# Nanobody design against barstar from Actinomadura

The target was barstar (barnase inhibitor) from Actinomadura, possibly one domain of the full protein: MTSLPPWLTLTSDPVRAAVDGHACRTRAALFHEAARALGFPDYFGHNWDAFLDCLRDLDRPVLTVARADELLAEEDPRDLAILLEILAERDVPTTLATASERMPGLRTRLAAALPSPER

The starting binder was a 118-residue nanobody (VHH): QVKLEESGGGLVQAGGSLRLSCAASGSTSSIYSIGWFRQAPGKEREFVADIFGLRGRLYYADSVKGRFTIYRDNYKNTVYLQMNSLKPEDTAVYYCNAFDWSSMENYWGQGTQVTVSS

This is the structural model for those sequences.
Amino acid sequence: MTSLPPWLTLTSDPVRAAVDGHACRTRAALFHEAARALGFPDYFGHNWDAFLDCLRDLDRPVLTVARADELLAEEDPRDLAILLEILAERDVPTTLATASERMPGLRTRLAAALPSPER
Amino acid sequence: QVKLEESGGGLVQAGGSLRLSCAASGSTSSIYSIGWFRQAPGKEREFVADIFGLRGRLYYADSVKGRFTIYRDNYKNTVYLQMNSLKPEDTAVYYCNAFDWSSMENYWGQGTQVTVSS
């Protein structure tokens, strides 16, 4: 059973995205684009610990990603797992959008990156 | 900034057991994952097992599932790899690895030799 967590929505419908997955194929690019889109402070350290801290300081952040199948696609799969764990930890409502024909690939990556039922 | 010291390697008969230890010291508060890789002669370094993420989830390579167990002793800041039902193909240098998600650096130990005789 591959149910999604309640904070995560997948869609092929058009969206107004804060972040474009095509612009975030690497970790460095994601840190840059997310900082801009979410309004992280100038002292954001461009690392995962700082990413969590900055999200922690936001008032009810939400995240919408277009072309989400490309998000961190040039990185080790564990980077997507880290991102998803941070979003889950902060309960950030997240919409991942991509074209219908790309959706199976996105779902495969998410299944590998999302935690299985609690150990 | 983080120092890793491995111990527990040695020579063991096939079917036997060993326990490896990795003692982590230094600035360890930002360690996101810690675990084990191995490298056999003439092969690339490969993942074995780790304790991953904020909740300490356990992951294992398929080749060791059911035989190896990774766990942590928080009192000593030490990670263990219990290796049971050892096979000659488990022969390798075993490396401890820790990822610090604040510095974005991977730290490696010097490795400990495990040799499994038939």

The site was largely helical. On the target, W48, L52, I82 and I86 offered hydrophobic surface, bordered by acidic D49, E85 and E89 and basic R27 and R78. In the starting design, the binder's CDR3 lay against the target's N47 to D49 stretch, with W101 among the hydrophobic residues, while CDR1 and CDR2 met the helix running from R78 to E89.

All structures and outcomes here were computed by a structure prediction model, and none was tested experimentally. Residues are numbered sequentially along each chain, without an antibody numbering scheme. Mutations always refer to the binder, and each mutant was built on the best design so far.

## CDR3 and the surface around target W48

The first mutant carried D100T in CDR3, and predicted binding was greatly diminished. The binder's D100 had made no stable contact with the target, yet with threonine there the complex could not be modelled reliably. Contacts did not explain this. The aspartate may have helped shape the loop that presented neighbouring W101. The starting design was kept.

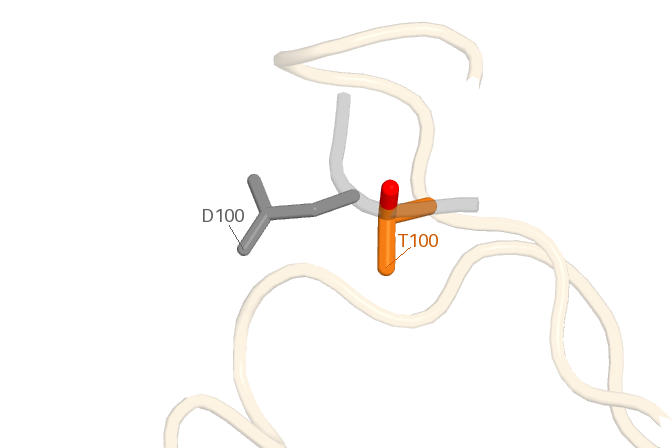
Close-up of D100T, with no target residue near enough to draw; in the close-ups, old side chains are gray, new ones orange and target residues blue. Only one of the repeated predictions is pictured each time, with dashes for its possible hydrogen bonds; the description keeps to bonds found in a majority of the models.

The binder bearing F99Y, S102V and N106D, all in CDR3, was predicted to engage the target more tightly than the starting design. F99 had only grazed the target's I82, whereas Y99 packed against both I82 and R78. D106 formed a salt bridge with the target's R78, where the neutral asparagine had made no lasting contact. V102 still rested on the target's D49 but lacked the backbone hydrogen bond that S102 had made to N47.

Nearby, the binder's M104 gained contact with the target's F31, and W101 lost its backbone hydrogen bond to D49. An aromatic ring and an opposite charge both plausibly suited R78, but no single mutation could be credited. All three were carried forward.

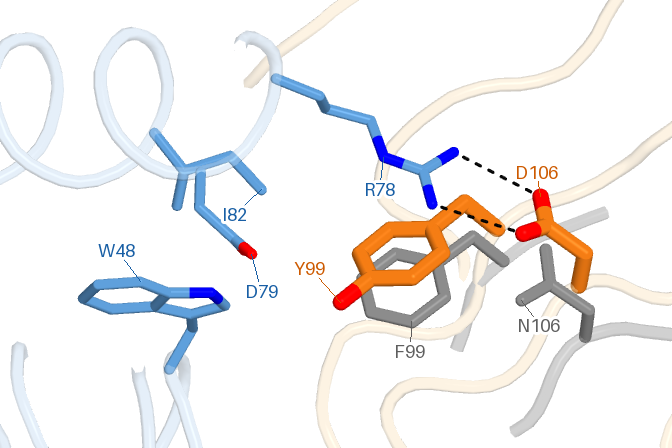
Close-up of F99Y and N106D with target residues W48, R78, D79 and I82.

The M104W variant was predicted to bind far less tightly than the best design so far. The CDR3 methionine had fitted against the target's R27, F31, N47 and W48, and tryptophan left no dependable binding pose. A flexible side chain can adapt to such a recess, whereas the rigid indole was probably too bulky. M104 stayed.

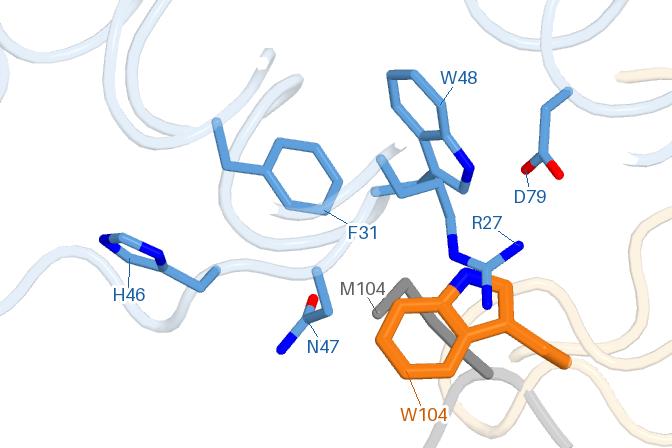
Close-up of M104W with target residues R27, F31, H46, N47, W48 and D79.

## CDR2, CDR3 and the target's R78 to E89 helix

For the binder carrying G53E in CDR2, predicted association was on par with the best design so far. The glycine had brushed the target's E85, and the glutamate made no persistent contact. Around it, the binder's Y32 and L54 lost their hydrogen bonds to E85, and R55 lost a salt bridge with E89. In exchange, the binder's F52 packed against the target's I82 and E85, and L54 against I86. The new packing may have offset the lost polar contacts. The mutation was not adopted.

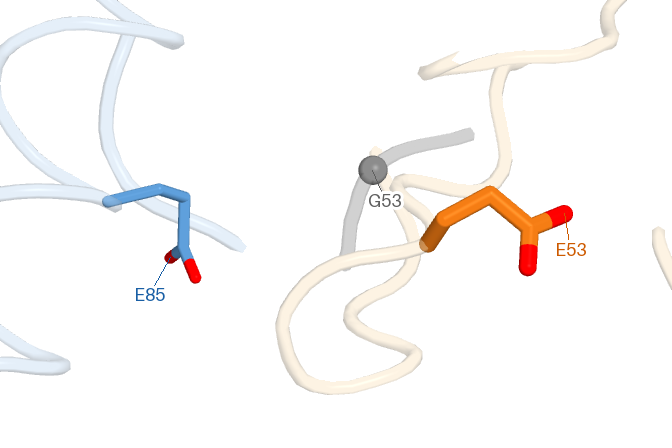
Close-up of G53E with target residue E85.

M104D and D106R were examined together in CDR3, and modelled binding was sharply reduced. D104 formed a salt bridge with the target's R27 in place of methionine's broad packing. R106 put a positive charge beside the target's R78, where D106 had supplied a negative one. The binder's D50 picked up a salt bridge with R78, but Y99 lost its packing there, and W101 lost its backbone hydrogen bond to the target's W48. Either lost packing or charge repulsion could have been responsible, and both mutations were dropped.

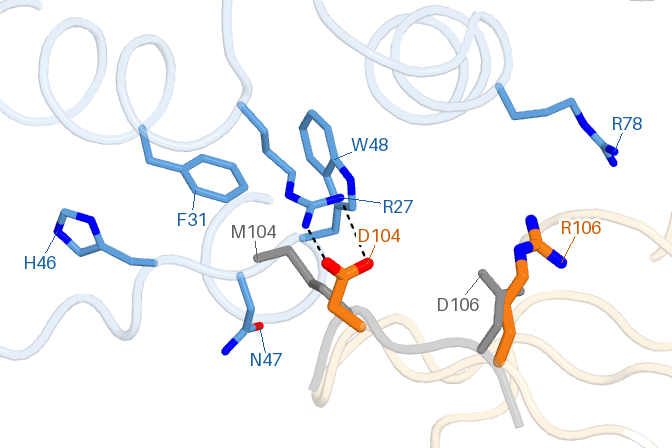
Close-up of M104D and D106R with target residues R27, F31, H46, N47, W48 and R78.

The binder bearing L54F in CDR2 was expected to engage the target less tightly than the best design so far. Both side chains lay against the target's E85 and E89, but only with leucine did the binder's backbone hydrogen bond to E85. G53E had lost that bond at no net cost, so a poorer fit of the flat ring may also have mattered. Leucine was retained.

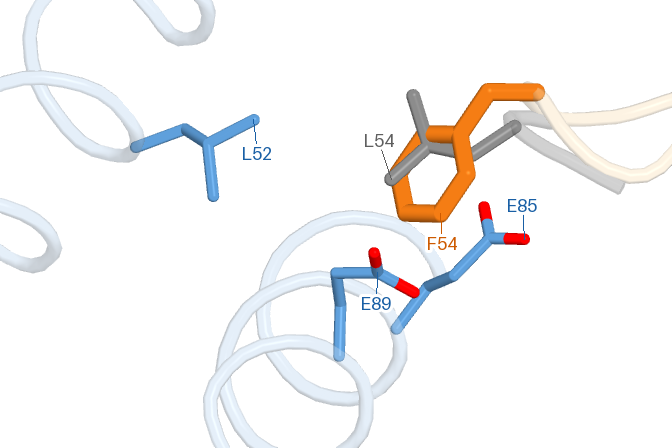
Close-up of L54F with target residues L52, E85 and E89.

The variant with S29P in CDR1 and W101L in CDR3 was predicted to bind more tightly than the best design so far. Neither serine nor proline at position 29 made regular contact with the target. L101 kept tryptophan's packing on the target's W48, D49 and I82 and gave up L52 and I86, while the binder's L54 moved into contact with I86. The backbone at 101 now hydrogen bonded to the backbones of both W48 and D49, instead of W48 alone.

The smaller side chain may have let CDR3 seat more closely, and proline may have stiffened CDR1, but their effects were not separated. Both were carried forward.

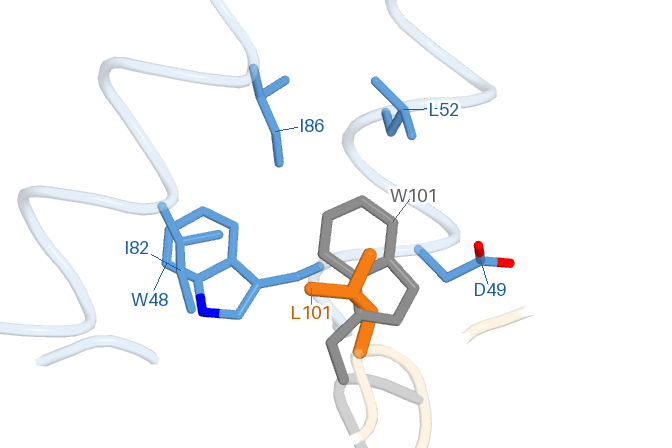
Close-up of W101L with target residues W48, D49, L52, I82 and I86.

For the binder carrying Y99E in CDR3, predicted association was strongly disfavored relative to the best design so far. Tyrosine had covered the target's R78 and I82, and with glutamate no credible complex emerged. Although an acid might have paired with R78, it likely made a poor substitute for a ring beside hydrophobic I82 and near acidic D79. Y99 remained.

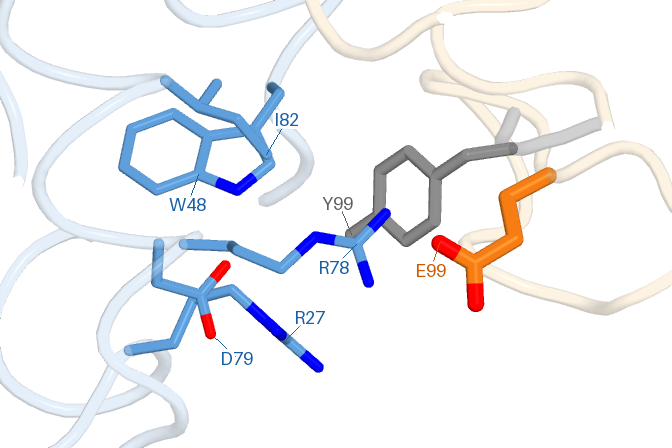
Close-up of Y99E with target residues R27, W48, R78, D79 and I82.

## CDR2 between the helix and the target's C-terminal tail

R55Q and Y59E were examined together in CDR2, and predicted binding was diminished. The binder's R55 had formed a salt bridge with the target's E89, while neutral Q55 only skimmed E85 and E89. Y59 had packed against R119 at the end of the target's tail, and E59 found no steady partner despite its complementary charge. Either loss could have contributed, and neither mutation was kept.

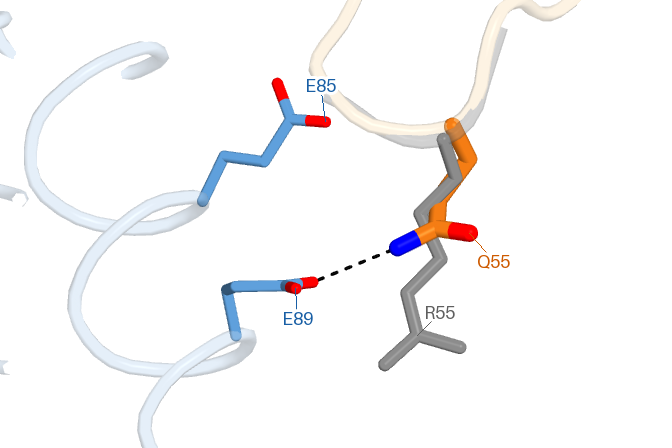
Close-up of R55Q with target residues E85 and E89.

The binder bearing L54R and Y59F in CDR2 and D106N in CDR3 was predicted to engage the target much less tightly than the best design so far. Leucine had packed against the target's L52, E85, I86 and E89. R54 kept L52 and E89, moved its backbone hydrogen bond from E85 to E89 and formed a salt bridge with D49, but it also came near the like-charged R90. F59 rested on the target's P115 instead of R119, and N106 made a hydrogen bond to R78 in place of a salt bridge.

The binder shifted on the target. Its F52 gained packing on A81, I82 and E85, but the contacts of Y32 with E85 (a hydrogen bond), R55 with E89 and L101 with I82 were lost. A charge on the partly hydrophobic patch at 54 may have prompted the shift, though the cause was not isolated. All three mutations were discarded.

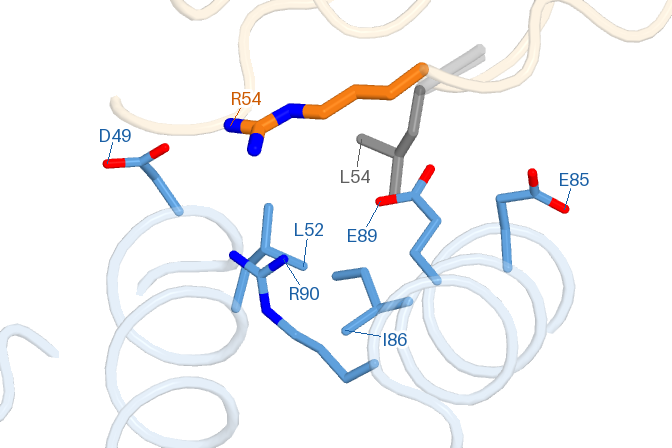
Close-up of L54R with target residues D49, L52, E85, I86, E89 and R90.

The F52Y variant, in CDR2, was predicted to bind more tightly than the best design so far. By this stage phenylalanine made only glancing contact with the target's R119, and tyrosine packed against it. The binder's Y59 also gained a hydrogen bond to the backbone of the target's S116 and packing on E118. A more polar side chain may have suited this exposed spot beside the tail. The mutation was carried forward.

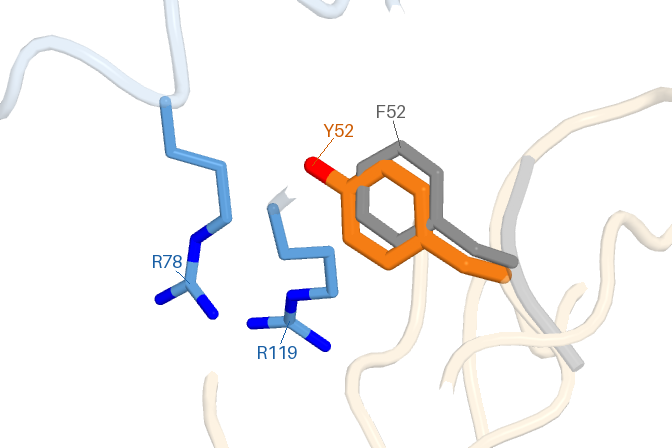
Close-up of F52Y with target residues R78 and R119.

For the binder carrying G53Y, modelled association was heavily disfavored relative to the best design so far. Glycine had lightly touched the target's E85, and tyrosine found no lasting contact. The binder's Y32 and L54 lost their hydrogen bonds to E85, and L54 left the target's L52, while R55 gained a salt bridge with E85 and packing on A88 and E89. G53E had broken the same hydrogen bonds without a net penalty, so those losses alone did not explain the result. The bulky ring may have distorted CDR2 further. Glycine stayed.

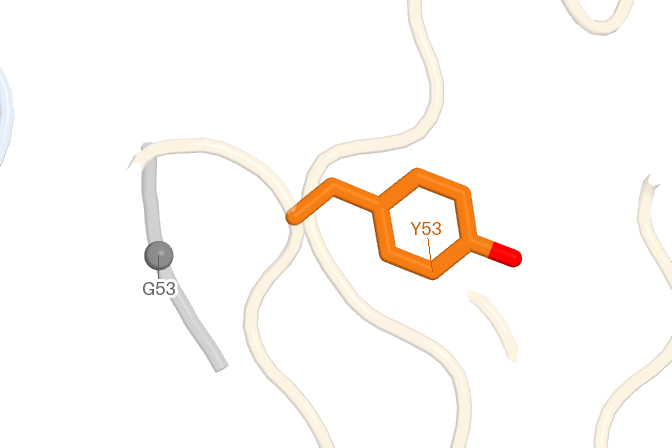
Close-up of G53Y, with the previous binder laid onto the new pose and no target residue near enough to draw.

## The three loops around target D49, R78 and R119

Y99Q, L101N and D106Y were examined together in CDR3, and predicted binding fell steeply. The mutant could not be placed on the target with confidence. Polar amides replaced the two side chains that had packed on the target's I82, and tyrosine removed the charge paired with R78. Each change was a plausible cause, and none was retained.

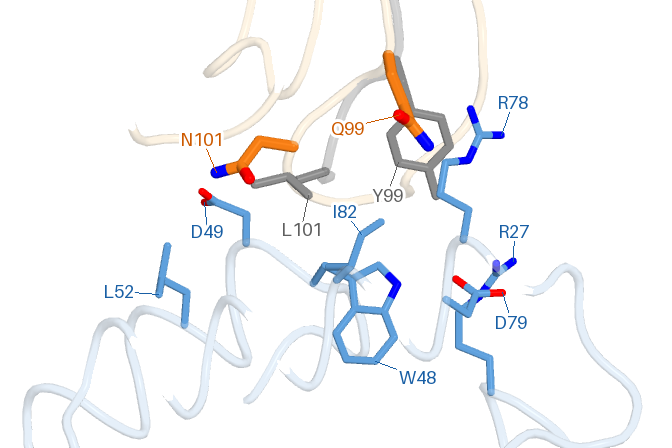
Close-up of L101N and Y99Q, laid onto the earlier design's pose, with target residues including W48, D49, R78 and I82.

The binder bearing T28I and S30G in CDR1 was expected to engage the target far less tightly than the best design so far. T28 had made no stable contact and S30 had rested against the target's D49, yet the mutant had no reliable pose. So small a contact hardly accounted for this, although glycine may have loosened the loop. Both mutations were dropped.

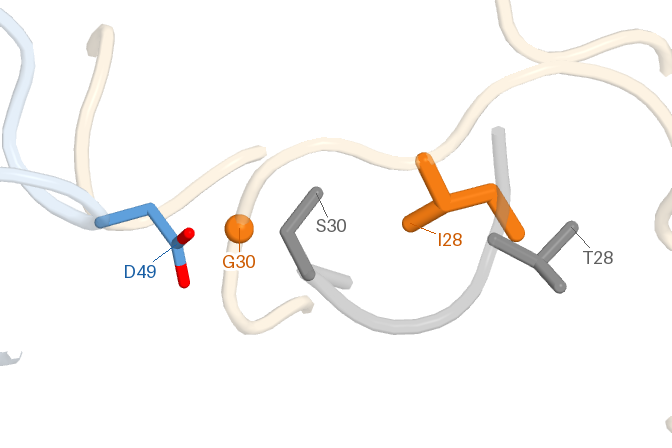
Close-up of S30G and T28I, laid onto the earlier design's pose, with target residue D49.

The variant with M104D alone was predicted to bind much less tightly than the best design so far. Aspartate still touched the target's R27, N47 and W48, and added a salt bridge with R27 and a hydrogen bond to the backbone of W48. It lost methionine's contact with F31. The new bonds probably could not repay the cost of burying a charge in a partly aromatic recess. This also suggested that M104D could have accounted for the earlier result with D106R. Methionine was kept.

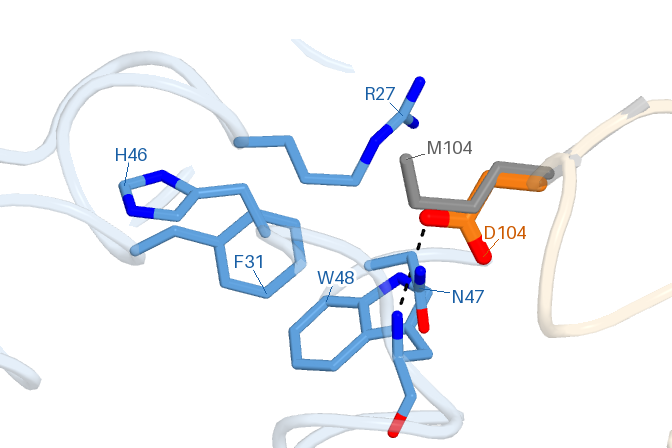
Close-up of M104D with target residues R27, F31, H46, N47 and W48.

For the binder carrying Y52K in CDR2, predicted association was about level with the best design so far. Tyrosine had packed on the target's R119, while lysine made no consistent contact. The binder's D50 lost a salt bridge with R119, and Y59 lost its contacts with S116 and E118. The contacts did not explain the unchanged outcome, which cast doubt on how much those tail interactions contributed. Y52 was retained.

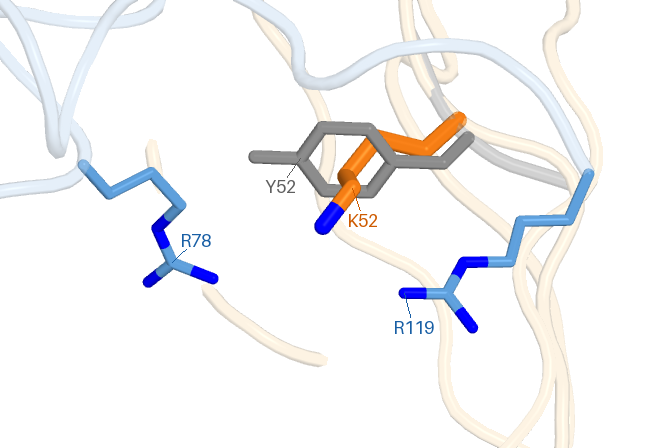
Close-up of Y52K with target residues R78 and R119.

## The complex and the target's preferences

The best design overall carried S29P, F52Y, F99Y, W101L, S102V and N106D: QVKLEESGGGLVQAGGSLRLSCAASGSTPSIYSIGWFRQAPGKEREFVADIYGLRGRLYYADSVKGRFTIYRDNYKNTVYLQMNSLKPEDTAVYYCNAYDLVSMEDYWGQGTQVTVSS

It was predicted to bind far better than the starting design, and its interface was modelled with confidence.

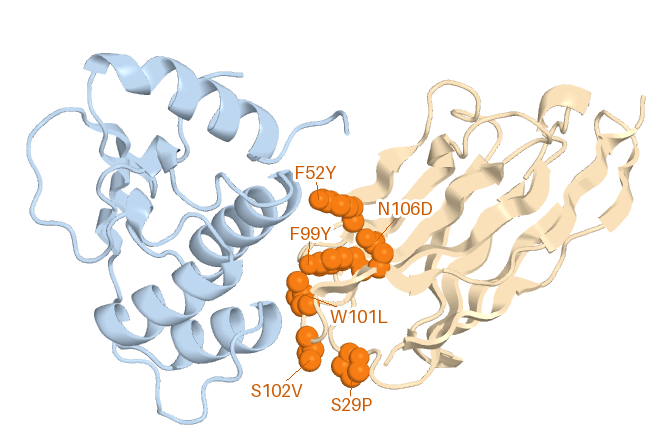
The whole final complex, with the target in pale blue, the binder in pale orange and the side chains that differ from the start as orange spheres.

The predictions favored a CDR3 built on well-fitted packing. That meant an aromatic residue at binder position 99 over the target's R78 and I82, leucine at 101 with its backbone paired to W48 and D49, and methionine at 104 against R27, F31 and W48. An acid at 106 complemented R78, although its contribution was never isolated.

Along the target's helix, the favored design had Y32 hydrogen bonded to E85, leucine at 54 on L52 and I86, and a positive charge at 55 facing E89. Tyrosines at 52 and 59 met the target's tail, though position 52 also tolerated lysine.

The predictions argued against acids at 99 or 104, even with a target arginine nearby, and against larger aromatic rings at 53, 54 or 104. They also favored leaving D100 and the T28 and S30 pair alone, since residues with little direct contact may still have held the loops in shape.